Editing a minibinder against a bacterial YopX domain protein

Our target is a bacterial protein that contains a YopX domain, and the sequence we use may be just one domain of it. The site has two parts: beta strands with backbone available for hydrogen bonding, and a neighbouring helical surface rich in small and hydrophobic residues.

The target sequence: MIIIDEEFLNNNQIEYRIEAGYVIFGDYVDFTSYKNAEFGDVAEFGDGAKYRGIEFRKLISMSNIDGSGRGVNIISSINSEFYIEAGCFFGSIDDLSEHMRQNGDIETKPYYIPVLRGVIAGISEGNNHALSAAQKTIEEEEK

Our starting binder, 65 residues long: QRIRIKFFDNSSSEEISVPIKLAKQFYEKLKELKEKNGSISEEILRKLYVDFFENLLEEGEEERR

Backbone model:
């Protein structure tokens, strides 16, 4: 796990500014070179931001789902795709679910995947929910 | 013990902190509905997420004496 704080940003010559104790990144900031990042007090990522080589619309950083303190990142791409980064794992939520099943982790962490799926559902509604609902209604009326 | 969730986008960030007890209750409710209905729709999943992670938590933290 890499903690993205001011010291890290300075040591890696990553441009930022501070507002009210929060980090502000400009447009096109690219964190592709770093894995398992934990972002500190960040108020904004600019347009075109990348993480793990993915240009994202939203980045969700979660910790301690299973009580262990471990982190997980959800990357919502500009193409409305969702990627999960958890330790060495990188893939879809369905891939993570299968990975955990194969390792016997479902029994020891029974609510881990359900919580992640809930968060994904929550952020999907916040982006285009109203437009998607209207479009579905129009399409059904055309049948 | 609590689950921390930070949400970042191009113009804002937010953070919520959810007691693990609420996350477990969320899971038990999902299991109940799946057993009853055979599946969980995205709409139901989203509603339960909001109820357990955003509404119940926010109300509890906003109550002050």
């Amino acid at each position: 796990m890499i903690i993205i704080d001011e010291e890290f940003l300075n040591n890696n010559q990553i441009e930022y500014r501070i507002e009210a104790g929060y980090v502000i990144f400009g447009d096109y900031v690219d964190f592709t070179s770093y894995k398992n990042a934990e972002f500190g007090d960040v108020a904004e990522f600019g347009d075109g931001a990348k993480y793990r080589g993915i240009e994202f619309r939203k980045l969700i950083s979660m910790s301690n789902i299973d009580g262990s303190g471990r982190g997980v990142n959800i990357i919502s791409s500009i193409n409305s795709e969702f990627y999960i980064e958890a330790g060495c794992f990188f893939g879809s939520i369905d891939d993570l679910s299968e990975h955990m099943r194969q390792n016997g982790d479902i029994e020891t962490k029974p609510y881990y995947i359900p919580v992640l799926r809930g968060v994904i559902a929550g952020i999907s509604e916040g982006n285009n929910h109203a437009l998607s609902a209207a479009q579905k209604t129009i399409e059904e009326e055309e049948k | 013990q609590r689950i921390r969730i930070k949400f970042f986008d191009n113009s804002s960030s937010e953070e919520i902190s959810v007691p693990i007890k609420l996350a477990k209750q969320f899971y038990e409710k999902l299991k109940e509905l799946k057993e009853k209905n055979g599946s969980i729709s995205e709409e139901i999943l989203r509603k339960l997420y909001v109820d357990f992670f955003e509404n119940l938590l926010e109300e509890g933290e906003e109550e002050r004496r």

At the outset, the binder's first strand pairs with the backbone of target L59, S61 and S63. Its first helix rests against the target around Y111 and V115, and its second helix covers the target from V115 to E125. Every structure and every effect on binding here is computed, not measured. Each mutant carries one or more edits to the binder, and is both made from and compared with the best design so far.

Mutant 1. We begin with N10D, L45F and F53K, and computed binding goes down sharply. In the starting design, the binder's loop residue N10 hydrogen bonds to target D47. On the second helix, L45 lies against target G118 and A121, and F53 against target V115. The mutant cannot be placed reliably on the target. An acid beside an acid, extra bulk, or a charge on a hydrophobic patch could each be responsible.

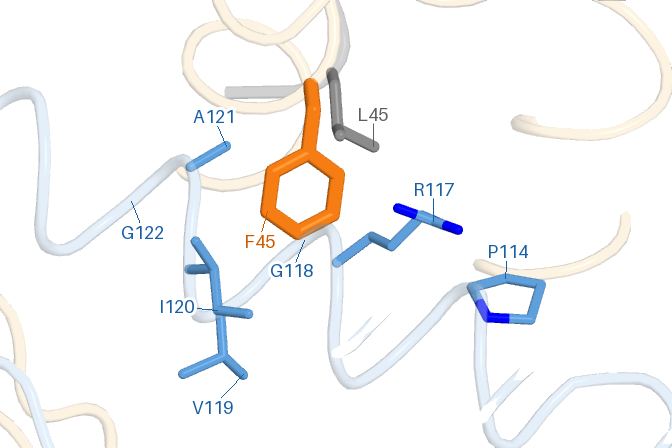
L45F overlaid on the earlier pose, with the old side chain in gray, the new one in orange, and target residues including G118 and A121 in blue. In every panel, a dashed line is a polar contact in that particular model; the discussion ignores those that don't recur across predictions.

Mutant 2. S12F, on the second strand, is predicted to be strongly deleterious. The serine only grazes target A43 and E44, and with phenylalanine there is no dependable binding arrangement. Such light contacts do not explain so large a loss.

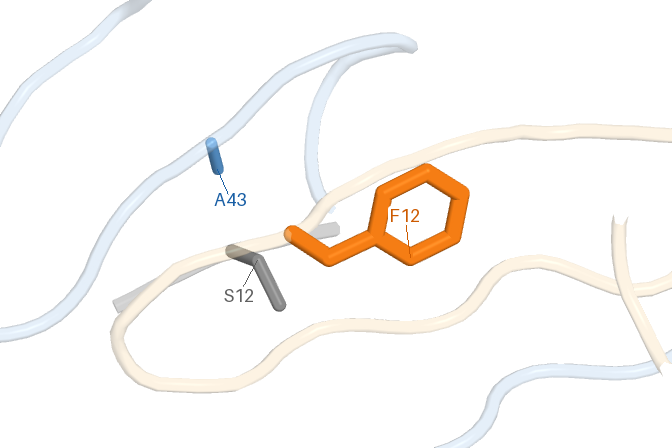
S12F beside target A43.

Mutant 3. Y49M, on the second helix, is predicted to impair binding severely. The tyrosine lies over target G118, V119 and G122, while the mutant's position is uncertain. Glycines leave a shallow patch on a helix, and a flat ring may cover it better than a flexible methionine does.

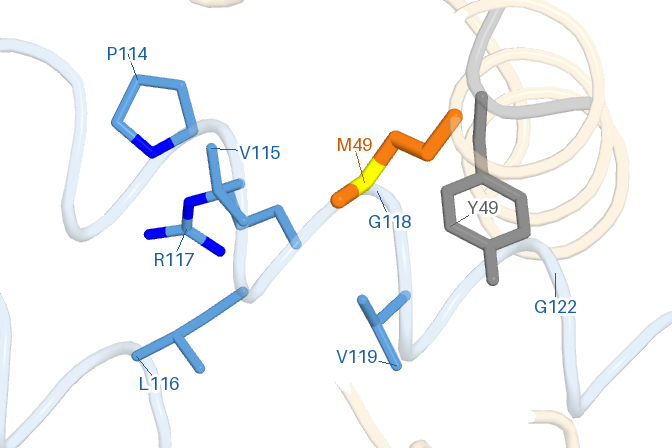
Y49M overlaid on the earlier pose, near target G118, V119 and G122.

Mutant 4. With Y49W at the same position, computed binding falls steeply. No trustworthy complex emerges to show how tryptophan meets the target's glycine patch. Being aromatic is apparently not enough, and in this design the size of tyrosine, or its hydroxyl, may matter too.

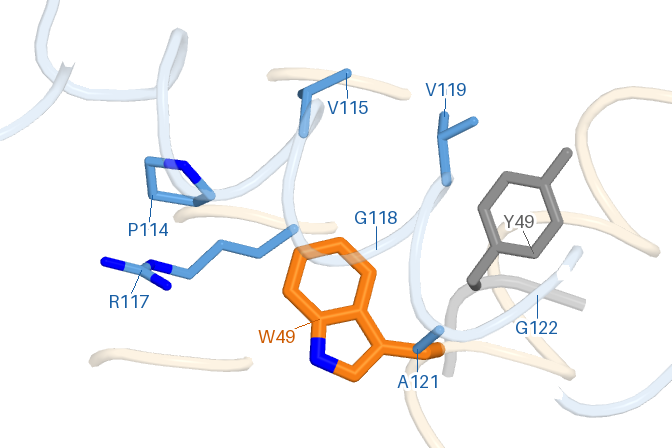
Y49W overlaid on the earlier pose, near target G118, V119, A121 and G122.

Mutant 5. K6P, E42Y and L45I together are predicted to be highly deleterious. Binder K6 pairs backbone to backbone with target S61 and also hydrogen bonds to the backbone of target F39. Binder E42 has no lasting contact, and L45 sits on the target helix. The mutant has no clear placement. Proline is a natural suspect, since it lacks the amide hydrogen used in strand pairing, but it is not tested alone.

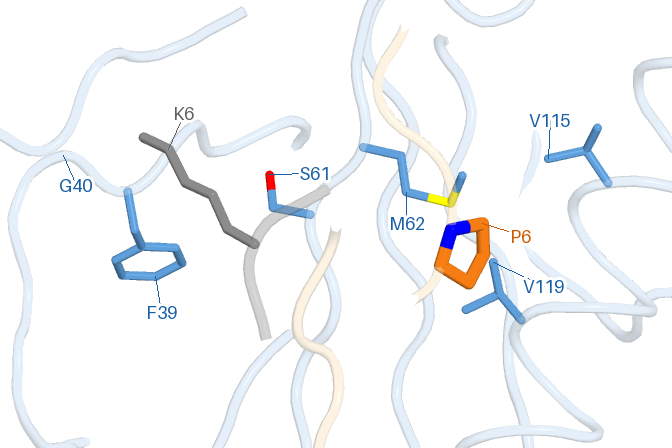
K6P overlaid on the earlier pose, near target F39, G40, S61 and M62.

Mutant 6. K6T sends computed binding far down, and we again have no reliable complex to inspect. Threonine is generally comfortable in a strand and keeps its amide hydrogen. That suggests the lysine side chain itself contributes, perhaps by reaching the backbone of target F39, something neither threonine nor proline is likely to do.

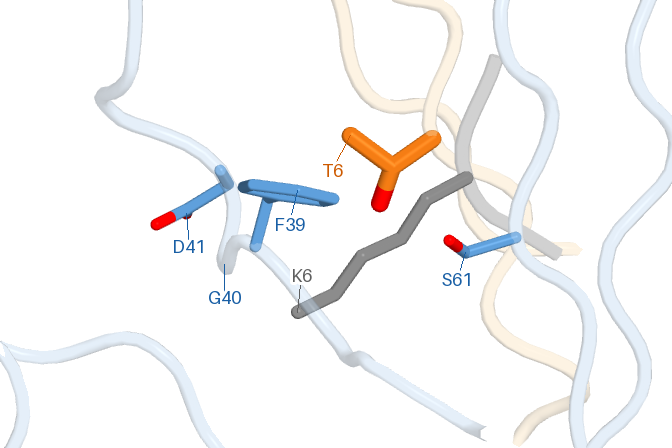
K6T with target F39, G40, D41 and S61.

Mutant 7. R46K, on the second helix, is predicted to impair binding greatly. The arginine makes a salt bridge with target E125 and a hydrogen bond to the backbone of target A121. The lysine makes neither and merely brushes A121. Since the charge is unchanged, the difference probably lies in arginine's reach and its broad, hydrogen-donating guanidinium group.

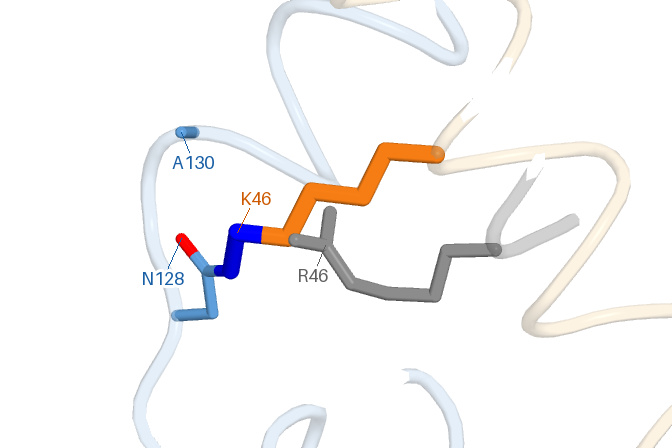
R46K, with the old binder overlaid on the new pose, near target N128 and A130.

Mutant 8. Q1W, F7N and Y27F bring a large drop in computed binding. Beforehand, binder Q1 touches target G67, F7 nestles against target I60 and I123, and Y27 meets target P110, Y111 and P114. Afterwards, the docking is too uncertain to read. A polar asparagine facing two isoleucines looks costly, though either of the other edits may share the blame.

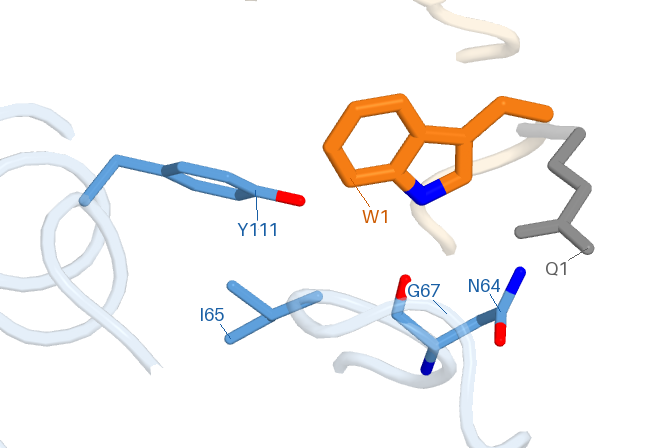
Q1W overlaid on the earlier pose, near target N64, I65, G67 and Y111.

Mutant 9. E58L, late in the second helix, is predicted to be beneficial. Neither the glutamate nor the leucine keeps a contact with the target, so the contacts here offer no explanation. Leucine favors helices and may change how the binder packs internally, but that is an inference. We carry E58L forward in the best design so far.

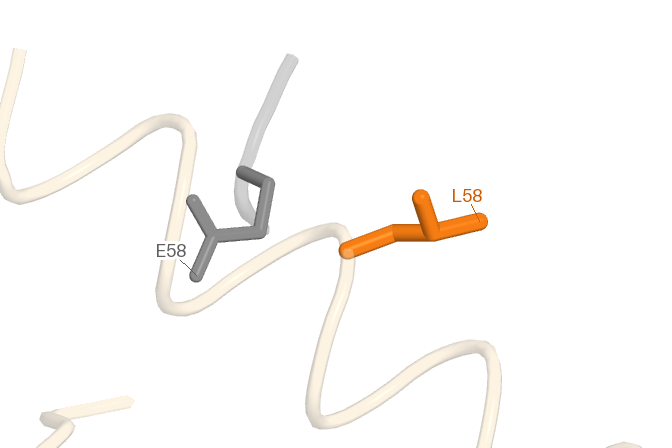
E58L on the binder, with no target residue near enough to be drawn.

Mutant 10. With F7I, E54N and E62R, computed binding goes up. The isoleucine rests on target I60, as the phenylalanine does just before the edit, and its branched, hydrophobic side chain should suit a strand. Binder positions 54 and 62 have no stable target partner before or after. Both ends of the binder gain packing, Q1 with target G67 and R65 with target Y22. We cannot credit any one edit, and all three join E58L in the best design so far.

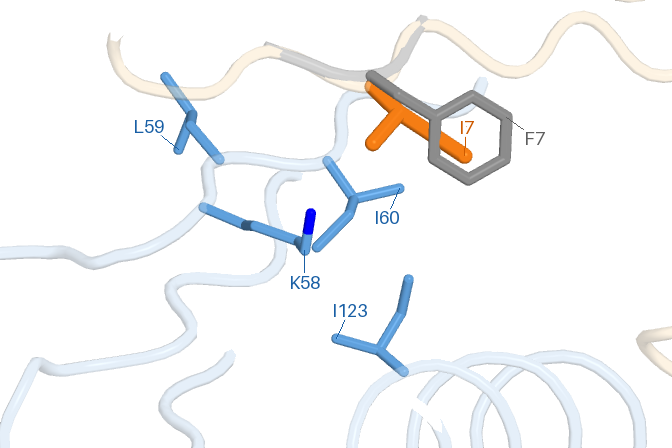
F7I with target K58, L59, I60 and I123.

Mutant 11. I3V, A23I and Y49G are predicted to impair binding. Notice that the second helix now sits differently than at the start: in the best design so far, Y49 covers target P114, R117 and G118. Glycine gives up that packing and only skims target G118 and A121, a plausible cost. Binder V3 keeps the contact with target I65, while I23 touches target V115 as well as Y111. Elsewhere, several contacts shift, and binder R65 loses its packing against target Y22.

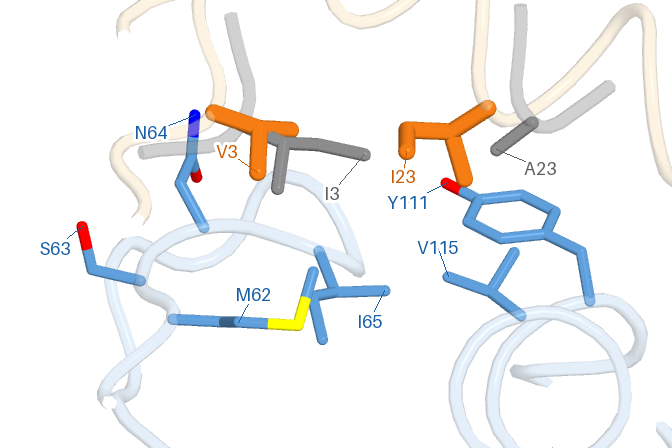
I3V and A23I, with target residues including I65, Y111 and V115.

Mutant 12. A23I alone, on the first helix, is predicted to be strongly deleterious. Where alanine meets only target Y111, isoleucine also reaches V115. But the binder's ends lose their packing against target G67 and Y22, and binder E15 comes close to the like-charged target D41. The extra bulk may nudge the binder out of position. The loss is milder when I3V and Y49G accompany this edit, so any crowding seems to depend on the surroundings.

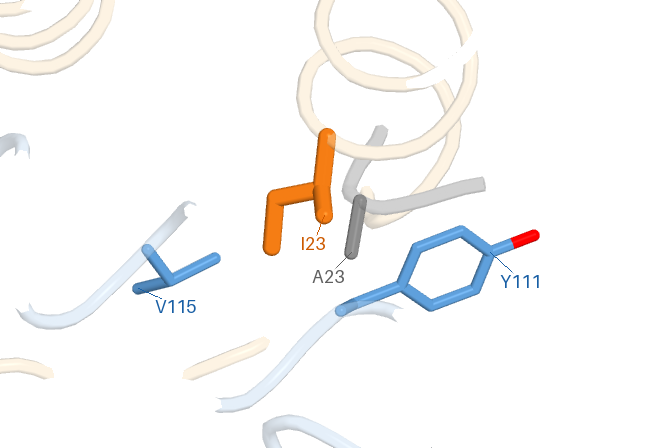
A23I with target Y111 and V115.

Mutant 13. Combining I3V, Y49G and E63N takes computed binding down. Binder V3 still meets target I65, and binder position 63 has no regular contact in either form. Glycine again leaves only a light touch where tyrosine covers the target helix. Binder K6 gains a salt bridge to target D41, but S12 and S13 lose their hydrogen bonds to the backbone of target A43 and V42. The missing ring and the looser second strand may both contribute.

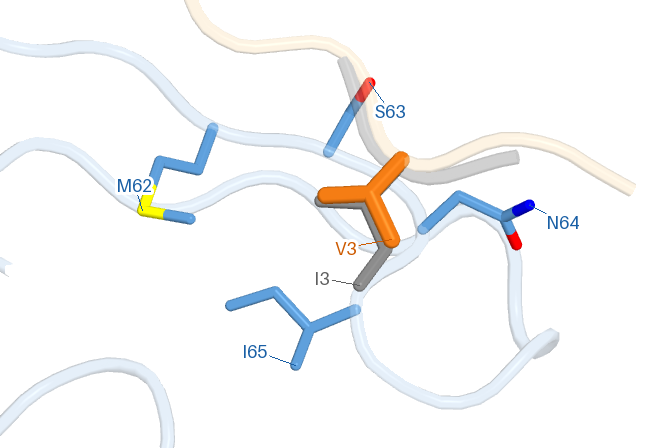
I3V with target M62, S63, N64 and I65.

Mutant 14. R2Y, F8L and F53S are predicted to impair binding severely. Binder position 2 keeps its backbone hydrogen bond to target N64. Binder F8 sits among target F39, V42, F45 and L59, whereas leucine keeps the strand pairing but packs against only F39 and F45. Binder F53 by now covers target V119, G122 and I123, and serine trades these for a contact and a hydrogen bond with target G118. Lost hydrophobic burial is a likely cause, though we cannot separate the edits.

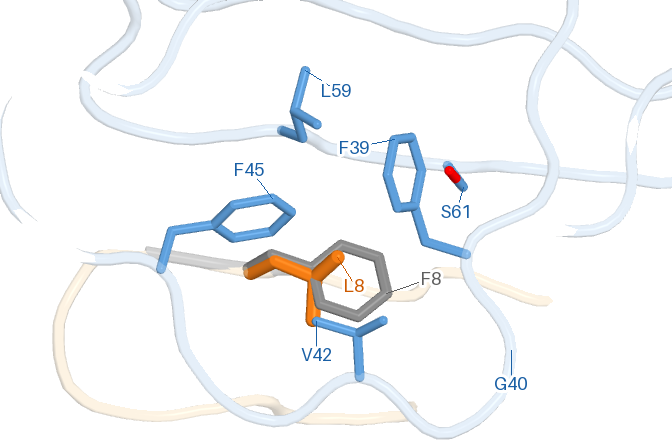
F8L among target residues including F39, V42, F45 and L59.

Mutant 15. For Q1R, I5L and R65L, computed binding goes down a long way. Binder Q1 hydrogen bonds to target N64 and the backbone of G67, while arginine hardly reaches N64. At the other end, leucine gives up the hydrogen bonds and packing that R65 makes with target Y22. Binder L5 keeps the contact with target M62 and adds I60, but the second strand loses its bonds to target V42 and A43. Releasing both ends could matter, and so could reshaping the middle of the first strand.

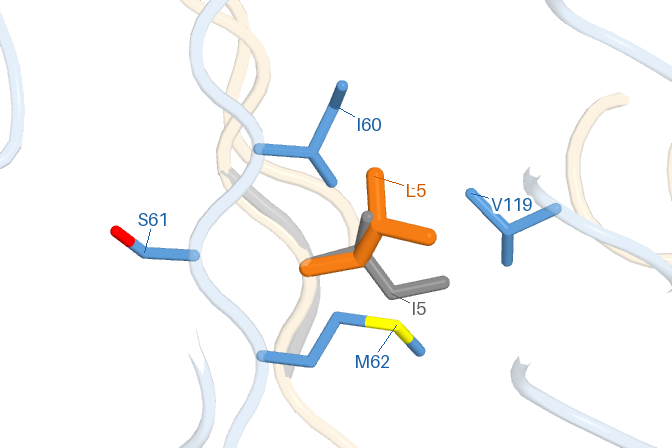
I5L with target I60, S61, M62 and V119.

Mutant 16. I7S, S12Y and K24N prove highly deleterious in the prediction. In the best design so far, I7 leans on target I60, S12 pairs with the backbone of target A43, and K24 lies along target Y111. The mutant settles into no convincing position. Short polar side chains at binder positions 7 and 24 would offer less hydrophobic surface, which may account for the loss.

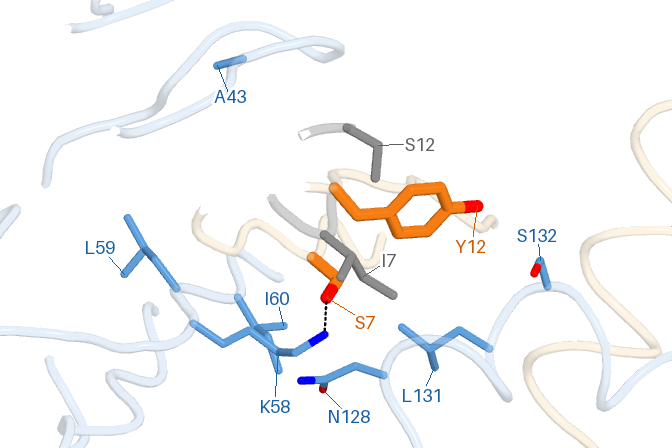
I7S and S12Y, with target residues including A43, K58, L59 and I60.

Mutant 17. With S12N, I20D and V50A, computed binding drops sharply. Asparagine loses the serine's backbone bond to target A43. Binder I20 lightly touches the target loop from N64 to G67, and aspartate has no lasting contact there. Binder A50 still meets target A121 and E125, as valine does, but R65 no longer packs against target Y22. Several small losses may add up, with no obvious single cause.

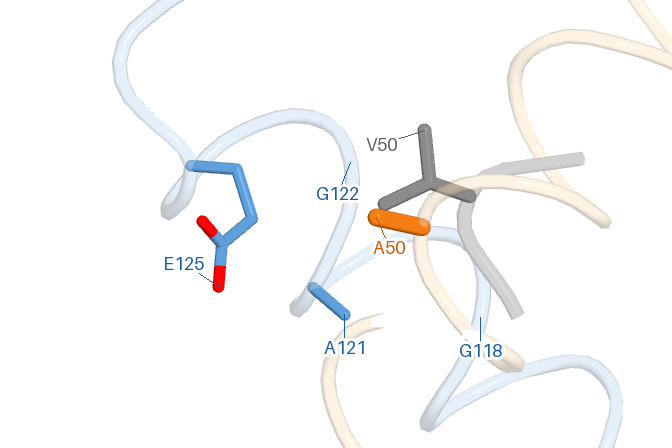
V50A with target G118, A121, G122 and E125.

Mutant 18. R4Y, S12Y and R65F are predicted to be neutral, so we do not keep them. Binder positions 4 and 12 retain their backbone pairing with target S63 and A43. Binder F65 loses one of the arginine's hydrogen bonds to target Y22 but preserves the backbone bond and the packing. Contacts made through the backbone may explain this tolerance. Recall, though, that S12F is strongly deleterious in the starting design's prediction, so a ring at position 12 is not always accepted.

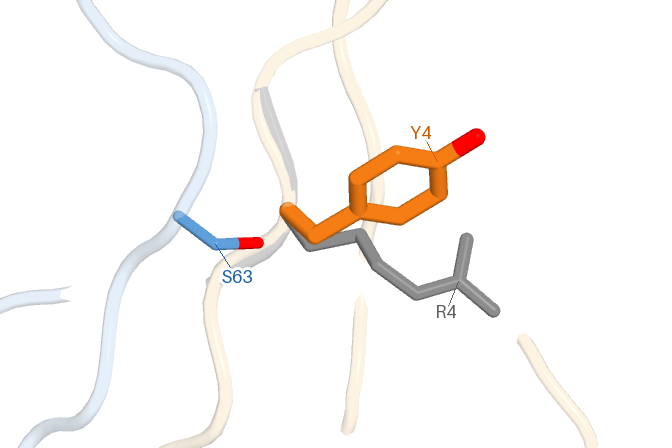
R4Y beside target S63.

Mutant 19. I3V by itself is predicted to impair binding greatly. Valine still touches target I65, but binder Q1 loses its hydrogen bond to target N64, and S12 its pairing with target A43. A side chain shorter by one carbon may alter how the strand is seated. Both mutants that combine I3V with Y49G lose less, so these effects do not simply add, and the contacts do not tell us why.

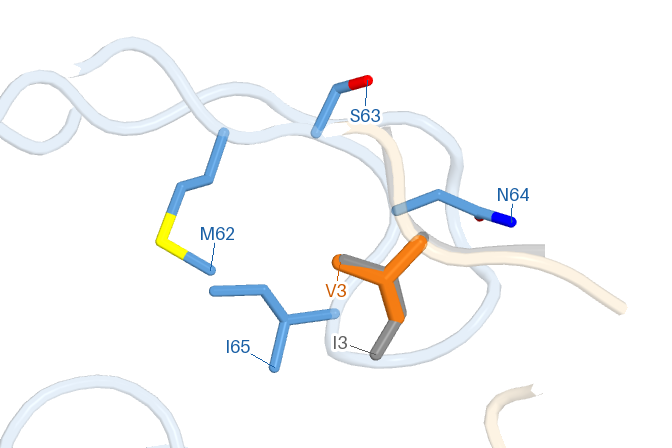
I3V beside the target segment from M62 to I65.

The best design overall is therefore mutant 10, which carries F7I, E54N, E58L and E62R. It is predicted to bind far better than the starting design, and its interface is modelled with confidence.

Its sequence: QRIRIKIFDNSSSEEISVPIKLAKQFYEKLKELKEKNGSISEEILRKLYVDFFNNLLLEGERERR

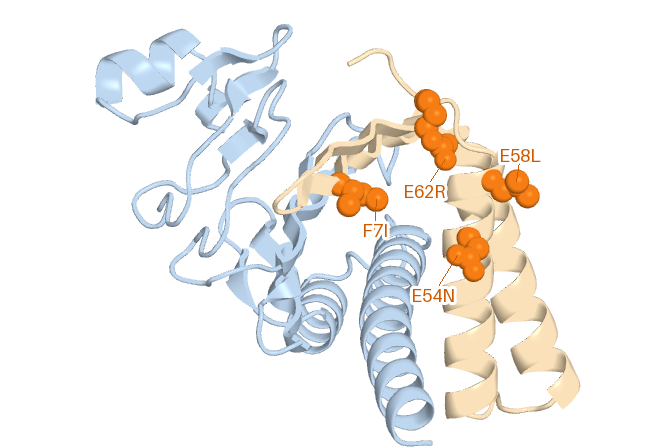
The whole final complex, with the target in pale blue, the binder in pale orange, and the side chains from F7I, E54N, E58L and E62R as orange spheres.

So what does this target want from a binder? The predictions favor, first, a strand that pairs with target L59, S61 and S63 and presents well-fitted hydrophobic side chains. That means isoleucines at binder positions 3, 5 and 7, facing target I65, M62 and I60, and phenylalanine at position 8 among target F39, V42, F45 and L59. Polar contacts surround this core: binder Q1 with target N64, K6 with the backbone of target F39, D9 with target K58, and N10 with target D47.

On the helical side, they favor a small alanine at binder position 23 against target Y111, the rings of binder Y49 and F53 over the surface around target G118 and G122, and arginine at binder position 46 to reach target E125. They also favor leucine at binder position 58, although it has no steady contact with the target. Binder positions 4, 12 and 65 bond through their backbone and accept aromatic residues in the one combination that changes all three.

Finally, the predictions argue against replacing binder K6 or Y49, shortening I3, or enlarging A23. With less certainty, because the edits come in groups, they also argue against polar residues at binder positions 7 and 53. And avoid assuming that a similar side chain is a safe one: R46K and I3V each carry a large predicted cost on their own.